The target is a phage tail assembly protein from Azospirillum.

Target sequence: MDNETQTQPDELVIELRKPVELTGKVYPELRLREPTCGEVAAAQKAGGGMVADIILVSLVSGVPKPAVEKIGYRDAKQAVDYLAGFM

Starting antibody Fv, numbered sequentially along each chain: VH: EVQLVESGGGLVQPGGSLRLSCAASGFSISGRIMHWVRQAPGKGLEWVASIRGFFSDTSYADSVKGRFTISADTSKNTAYLQMNSLRAEDTAVYYCARETRPRYDPERYRYYRTILYWGQGTLVTVSS VL: DIQMTQSPSSLSASVGDRVTITCRASQSFDDYLAWYQQKPGKAPKLLIYSDSNRQSGVPSRFSGSRSGTDFTLTISSLQPEDFATYYCQQSDFYIVTFGQGTKVEIK

In silico complex, binder last:
Amino acid sequence: MDNETQTQPDELVIELRKPVELTGKVYPELRLREPTCGEVAAAQKAGGGMVADIILVSLVSGVPKPAVEKIGYRDAKQAVDYLAGFM
Amino acid sequence: EVQLVESGGGLVQPGGSLRLSCAASGFSISGRIMHWVRQAPGKGLEWVASIRGFFSDTSYADSVKGRFTISADTSKNTAYLQMNSLRAEDTAVYYCARETRPRYDPERYRYYRTILYWGQGTLVTVSS
Amino acid sequence: DIQMTQSPSSLSASVGDRVTITCRASQSFDDYLAWYQQKPGKAPKLLIYSDSNRQSGVPSRFSGSRSGTDFTLTISSLQPEDFATYYCQQSDFYIVTFGQGTKVEIK
């Protein structure tokens, strides 16, 4: 049967395949942890789909939203799947 | 218990339209990836469309792009496939399917998902 | 744009035989491969996920493996209930691709 419960690492570090630059600052990685209920609610309130994903990754990693928007989709998908494992 | 129940199949003329429904129970379709997969008589499985119910991202096979639309109504816990401009080659049993939650592989440091739950299928026949 | 070429398209074997079914990807991909069994008139049933892991309730005679772009489903000792069609399946991003299937018939 599908195991709806699984152990997640407390922190996931994703080294970006293509580091992101925003206003002269380089973001080489995403460092993620379990989101708070408030962070999930804020992401859901702001919109659906990719918009909510981008906002949640930004809130949890501390990487500015415009920089998260530049992350390659393969890395973004891993981030989204990690965070979805808590929900 | 997770269940998926398709409905809306039937006989339709070429150029016509049908809407298939996939009623889900035992889970919320929000946050899950739902698929339509079809199988023409005597043929193999062909993926048709996907939607992530919580985030509304959609994707389609080239053979149906522009003609079919996948959608979800979270208040009814139901996924849909709107099929327009139907052709004889669209004749198939249409299955609704759901992926597992993402699972972590610590050996490869990657998440994966797997299609695990399938409905019984609903037959669509496109014939004059 | 990854195609999965599954071979053979059909086979006949005796109870007790070792059966091997292969899927080859047209190019390498990052995600994992799954194997499904489908009996006539039924929906597909998951056998193997993440290349080599058996789904709950699947007999130990079923195993999966990966070498580069070659993926293999092995049935170590074929049983009468293994008469079915087998499909490999992969996804890359949001695109899902099934192999064309292998029909296994018991002599």

Nothing here was tested at the bench, so all structures and effects on binding are a model's predictions.

The first trial, H:F55L/H:D57N/L:Y94L, comes out level with the starting design in the prediction. (H: and L: mark the heavy and light chains; unprefixed residues are the target's.) In CDR-H2, H:Leu55 keeps the backbone hydrogen bond to Gly49 but loses the ring's packing against Gly49, Ala52 and Asp53. H:Asn57 removes a negative charge beside Asp53 and hydrogen bonds to that residue and the Gly49 backbone, while L:Leu94 largely lets go of Tyr73. Better polar contacts may offset poorer packing. The starting design remains the template, the running best on which each trial builds.

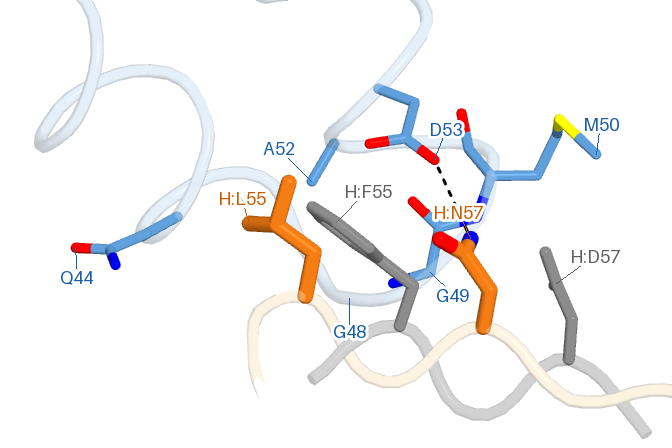
H:F55L and H:D57N near Gly49, Ala52 and Asp53, with old side chains gray, new ones orange and target residues blue. Dashes in these pictures mark polar contacts in a single prediction; the text counts only contacts that most of the models share.

H:S56T/H:P102D/H:Y111F comes out behind in the prediction. The model cannot place this variant reliably, so only the old contacts offer clues. H:Ser56 only grazes Gly49, but in CDR-H3, H:Pro102 rests against Asp81 and Ala84, where an aspartate could be repelled. Phenylalanine also lacks the hydroxyl with which H:Tyr111 can bond to Gln8.

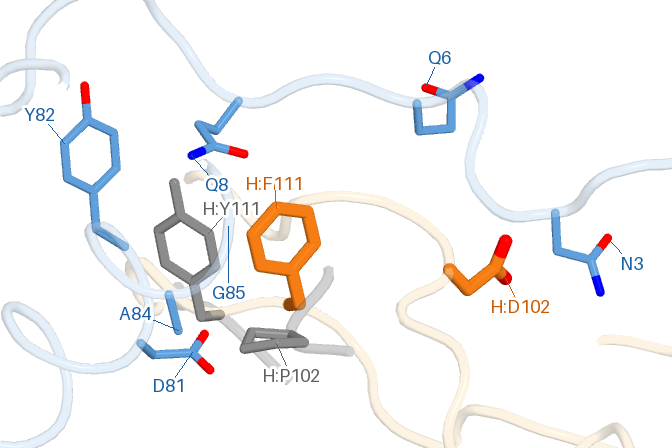
H:Y111F and H:P102D with Gln8, Asp81, Tyr82 and Ala84.

With H:S30R/H:T100P/H:R101K, the design comes out ahead in the prediction and becomes the template. H:Arg30 in CDR-H1 just reaches Gln44, and H:Pro100 lies against Met1 where threonine touched Asp2. H:Lys101 rests on Gly85, giving up the arginine's hydrogen bonds to the Glu4 and Gly85 backbones, and the H:Arg113 salt bridge to Asp81 also goes. These contacts hardly explain the gain, though proline may stiffen CDR-H3 in a useful shape.

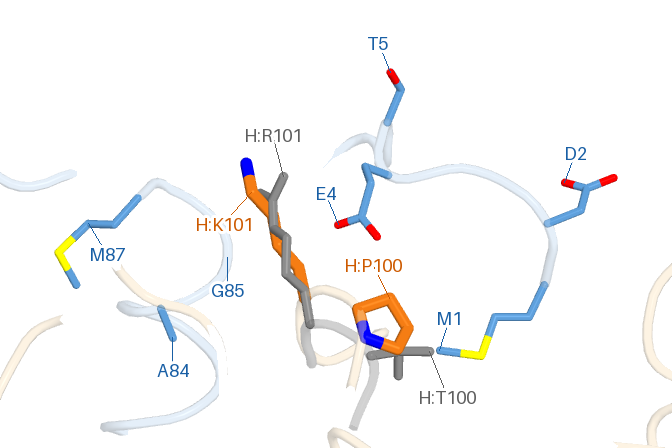
H:R101K and H:T100P with Met1, Asp2, Glu4 and Gly85.

The prediction puts H:P100D/H:P102E/L:F93W behind the template. L:Trp93 in CDR-L3 adds Met50 and Ala76 to the phenylalanine's contacts with Tyr73, Lys77 and Val80. However, neither new acid holds the target, where the prolines touched Met1, Asp81 and Ala84. The antibody sits differently and loses the H:Arg32 salt bridge to Glu4. Two more negative charges probably suit this acidic region poorly.

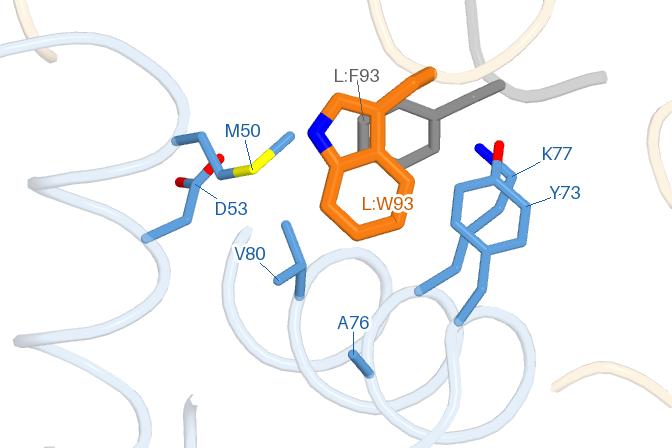
L:F93W among Met50, Tyr73, Ala76, Lys77 and Val80.

Next, L:D30P/L:D31N/L:F93N comes out far behind, with no dependable predicted arrangement. In the template, CDR-L1 faces a basic patch: L:Asp30 pairs with Arg17 and Arg74, and L:Asp31 with Lys77. The substitutions remove both charges along with the ring covering Tyr73 and Val80, which plausibly leaves the light chain little to hold.

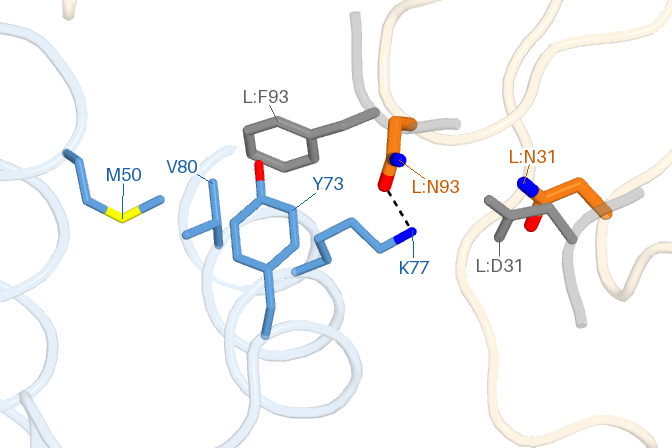
L:F93N and L:D31N near Tyr73, Lys77 and Val80.

H:P100Y/L:D30T/L:D31L also lands behind in the prediction, again without a trustworthy placement. L:Phe93 stays this time, but threonine and leucine cannot replace the aspartates' salt bridges. That points to the charges mattering, although the bulky tyrosine replacing the proline beside Met1 could share the blame.

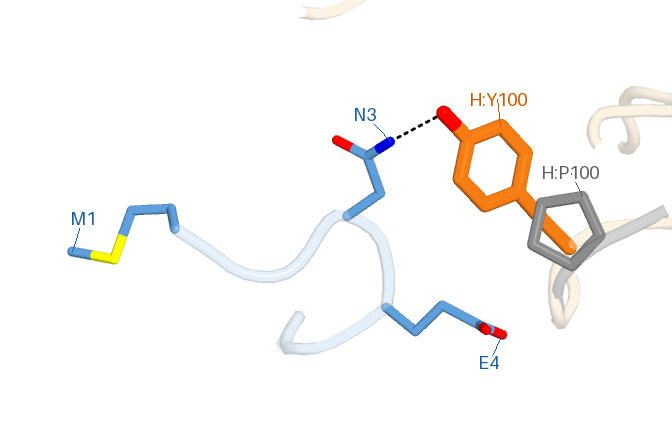
H:P100Y near Met1, Asn3 and Glu4.

H:S56D/H:D57Q/H:Y109N comes out ahead in the prediction and is carried forward. H:Gln57 still lies against Gly49 but no longer presents a negative charge to Asp53, while H:Asp56 only brushes Gly49. H:Asn109 hydrogen bonds to the backbone of Val13, in a strand, whereas the tyrosine merely skimmed Gln78. H:Arg113 regains its salt bridge to Asp81. Both the relieved repulsion and the new backbone bond may help.

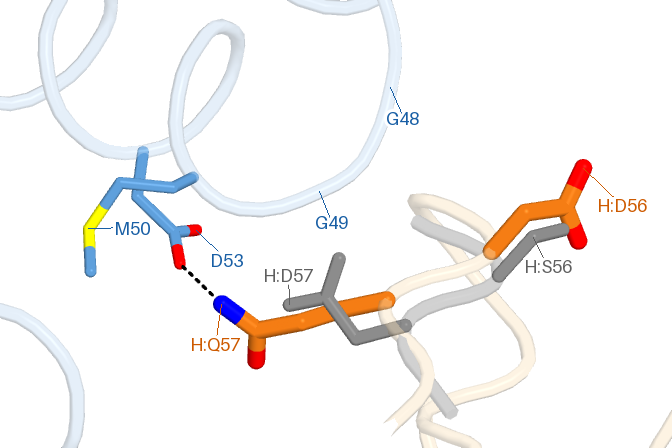
H:D57Q and H:S56D beside Gly49 and Asp53.

For H:G53A/H:F54L, the prediction is again ahead, giving a new template. H:Ala53, like the glycine, makes no lasting contact. H:Leu54 keeps the phenylalanine's contact with Met87, loses Val40 and gains a hydrogen bond from its backbone to Gln44, while H:Phe55 now reaches Ala43. The smaller side chain may let CDR-H2 settle against this helix, or alanine may steady the loop.

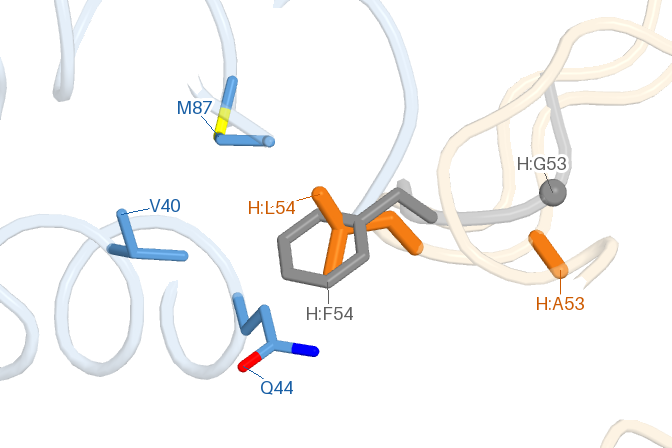
H:F54L and H:G53A with Val40, Gln44 and Met87.

H:R110F/H:Y111T/L:Y94E falls far behind in the prediction. H:Phe110 escapes the arginine's like-charge approach to Arg17 but loses most of its contact with Gln78. H:Thr111 touches only Lys77, where tyrosine engaged Gln8, Gln78, Asp81 and Tyr82. L:Glu94 drops the tyrosine's hydrogen bond to Asp53, which would tend to repel it, and the L:Asp30 salt bridge to Arg17 disappears. The losses are too widespread to pin on one substitution.

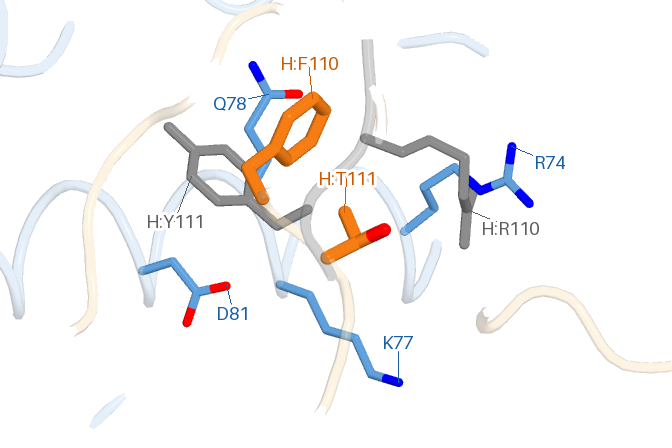
H:Y111T and H:R110F near Lys77, Gln78 and Asp81, with the old binder laid onto the new pose.

Far behind in the prediction, too, is H:G26I/H:R52I/H:R113H. Position H:26 stays clear of the target. H:Ile52 only grazes Val80, where arginine lay loosely near Asp53, Ala84 and Met87. H:His113 hydrogen bonds to Lys77 and Asp81 in place of the salt bridge to Asp81, and H:Arg98 loses its pairing with Glu4. Removing two arginines from an acidic surface is a likely cost, though replacing the glycine could also strain CDR-H1.

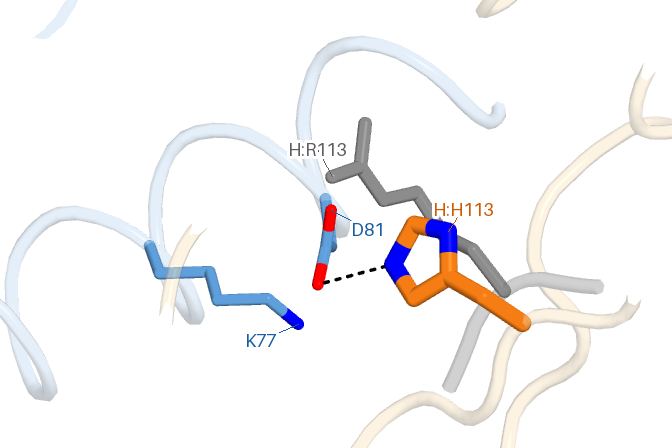
H:R113H beside Lys77 and Asp81.

H:G31Y/H:R108K/H:Y111S comes out ahead in the prediction and takes over as the template. H:Tyr31 grazes Met87 as the glycine did, and position H:108 remains out of contact. H:Ser111 keeps only Asp81 from the tyrosine's broad network. Elsewhere, H:Arg32 bonds to the Met87 backbone, H:Asn109 uses its backbone to bond with Gln78, and H:Leu54 moves from Met87 to Val40. Any benefit seems to come indirectly, through these neighbors.

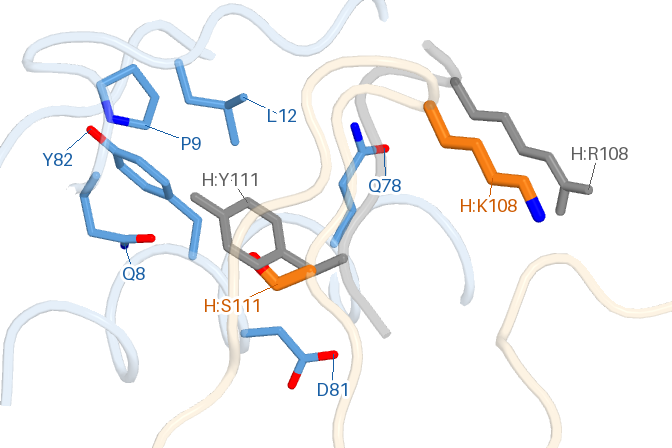
H:Y111S and H:R108K with Gln8, Gln78, Asp81 and Tyr82.

H:S111Y/L:L33V/L:S91Y ends up about level in the prediction, so the template stays. The restored tyrosine recovers Gln8, Gln78 and Tyr82, but H:Tyr104 loses Leu12, and H:Asn109 and H:Arg110 lose Gln78. Position L:33 stays off the target, and L:Tyr91 only skims Lys77, as serine did. H:Tyr111 appears to take over contacts from its neighbors, with little net gain.

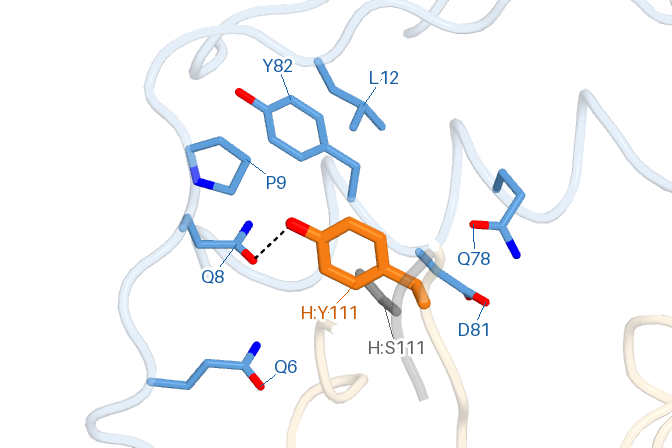
H:S111Y with Gln8, Leu12, Gln78, Asp81 and Tyr82.

The prediction likewise finds little to separate H:S111Y/H:L116A/L:S91Y from the template, which is kept. H:Tyr111 rebuilds its network and reaches Leu12 too, while H:Tyr104 loses Pro9 and Leu12 and H:Asn109 loses Val13. L:Tyr91 again adds little. H:Ala116 gives up the leucine's contact with Asp2, suggesting that this contact is not essential.

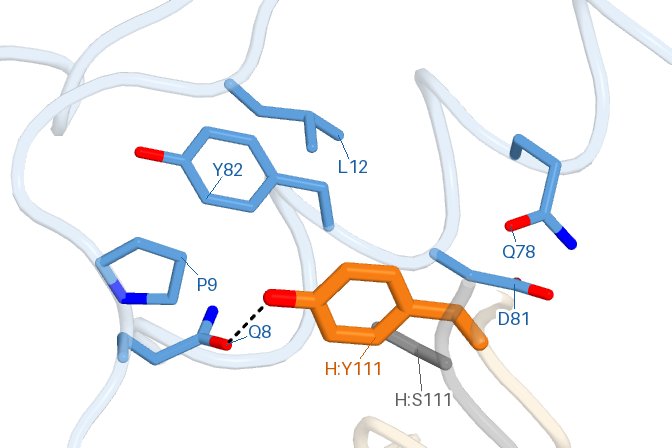
H:S111Y with Gln8, Pro9, Leu12 and Tyr82.

H:P100K/H:P102V comes out behind in the prediction. H:Lys100 adds salt bridges to Asp2 and Glu4, where proline simply lay against Glu4. H:Val102 keeps Ala84 but trades Asp81 for Gly85, which H:Lys101 then loses. Even complementary charge does not rescue the pair, perhaps because the prolines hold CDR-H3 in shape.

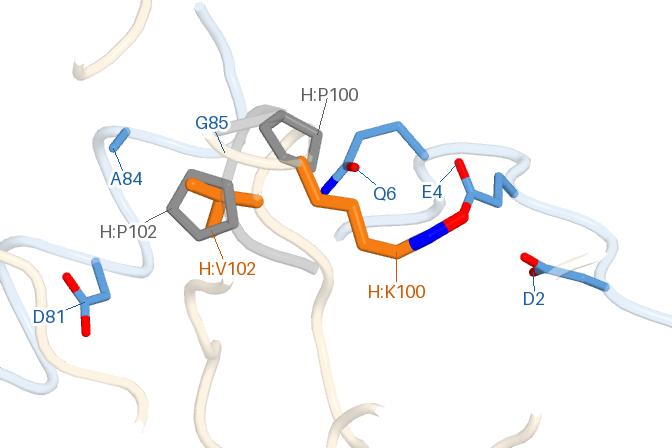
H:P102V and H:P100K with Asp2, Glu4, Asp81, Ala84 and Gly85.

With H:L54R/H:R103F, the design drops far behind in the prediction. H:Arg54 lies against Met87, abandoning Val40 and the bond to Gln44, and H:Phe55 loses Leu56. H:Phe103 keeps Gln6 but exchanges Asn3 for Met1, and H:Asn109 loses its bonds to Val13 and Gln78. A charged residue at a greasy spot and an aromatic ring along a polar tail may both be mismatches.

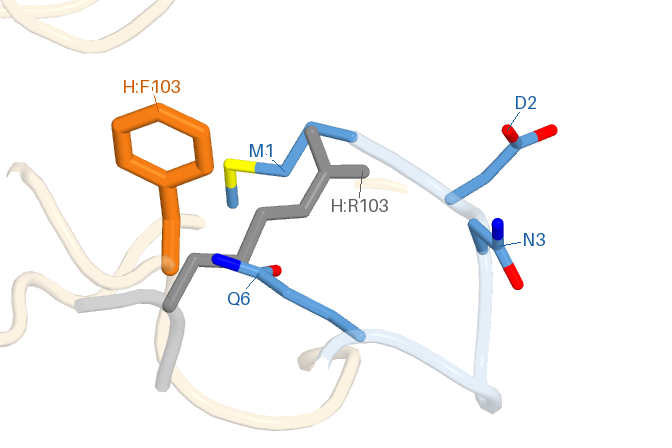
H:R103F with Met1, Asn3 and Gln6.

H:L54Y/H:S111W/H:Y117L finishes far behind in the prediction as well. H:Tyr54 retains Val40 and Gln44, but neighboring H:Phe55 loses its backbone bond to Gly49. H:Trp111 spreads from Asp81 over Gln8, Pro9, Gln78 and Tyr82, while H:Tyr104 loses Pro9 and Leu12. H:Leu117 cannot make the tyrosine's hydrogen bond to Asp2. The larger rings may be crowding out their neighbors.

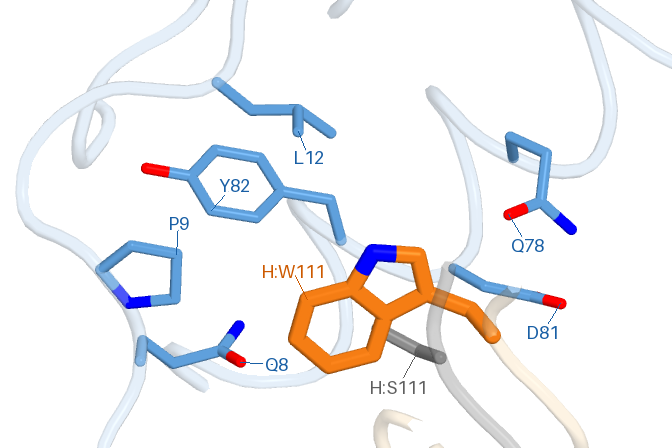
H:S111W with Gln8, Pro9, Gln78, Asp81 and Tyr82.

H:R110P/L:D92Y comes out far behind in the prediction. H:Pro110 gives up the arginine's contact with Gln78 and only brushes Asp81, and L:Tyr92 loses the aspartate's slight contact with Tyr73 and Lys77. The antibody repositions, and H:Asn109 lets go of Val13 and Gln78. Proline may distort this stretch of the loop, and removing an acid near Lys77 could add to the cost.

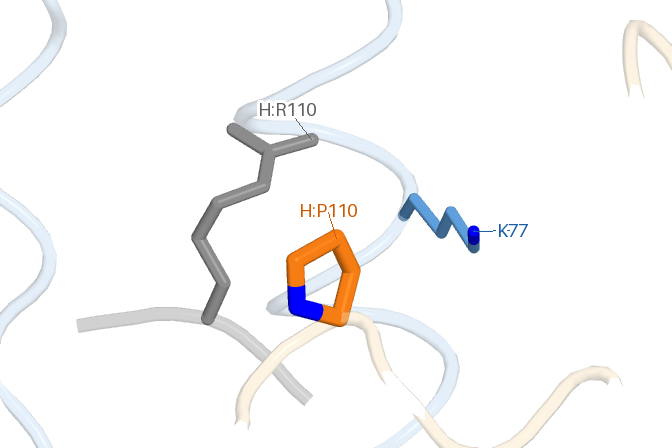
H:R110P near Lys77, with the old binder laid onto the new pose.

The best design overall is the standing template, which comes out far ahead of the start in the prediction and has a confidently modelled interface. It leaves the light chain unchanged and carries H:S30R/H:G31Y/H:G53A/H:F54L/H:S56D/H:D57Q/H:T100P/H:R101K/H:R108K/H:Y109N/H:Y111S.

Final sequence: VH: EVQLVESGGGLVQPGGSLRLSCAASGFSIRYRIMHWVRQAPGKGLEWVASIRALFDQTSYADSVKGRFTISADTSKNTAYLQMNSLRAEDTAVYYCAREPKPRYDPEKNRSYRTILYWGQGTLVTVSS VL: DIQMTQSPSSLSASVGDRVTITCRASQSFDDYLAWYQQKPGKAPKLLIYSDSNRQSGVPSRFSGSRSGTDFTLTISSLQPEDFATYYCQQSDFYIVTFGQGTKVEIK

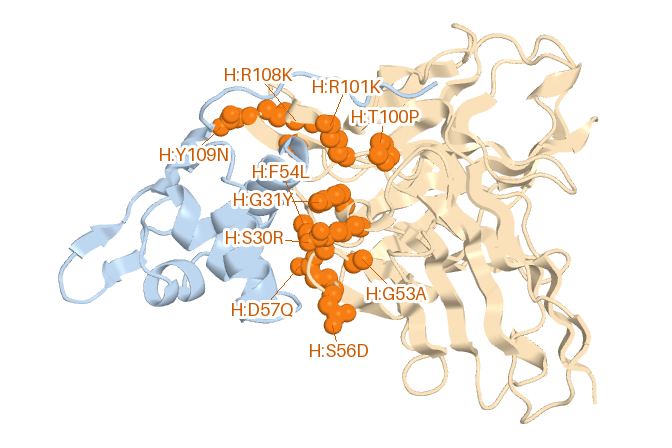
The final complex, with the target pale blue, the binder pale orange and side chains that differ from the start as orange spheres.

Since substitutions always came in groups, the preferences at single positions are inferences. The predictions favor matching the target's charges patch by patch: arginines at H:32 and H:98 for Glu4, at H:52 for Asp53 and at H:113 near Asp81, and aspartates at L:30 and L:31 for Arg17 and Lys77. Beside Asp53, a neutral amide at H:57 looks preferable to an acid.

For packing, they favor leucine at H:54 against Val40, phenylalanine at H:55 against Ala43, Ala52 and Leu56, and phenylalanine at L:93 against Met50, Tyr73 and Val80. In CDR-H3, they favor prolines at H:100 and H:102, tyrosine at H:104 over Pro9 and Leu12, asparagine at H:109 for the Val13 backbone, and arginine at H:110 against Gln78, despite nearby Arg17. Serine suffices at H:111, and tyrosine is tolerated.

The changes to avoid, as far as the predictions go, are acids facing the N-terminal tail or Asp81, loss of the CDR-L1 charges, replacement of H:Pro102 or H:Arg110, and bulk that gains contacts at its neighbors' expense.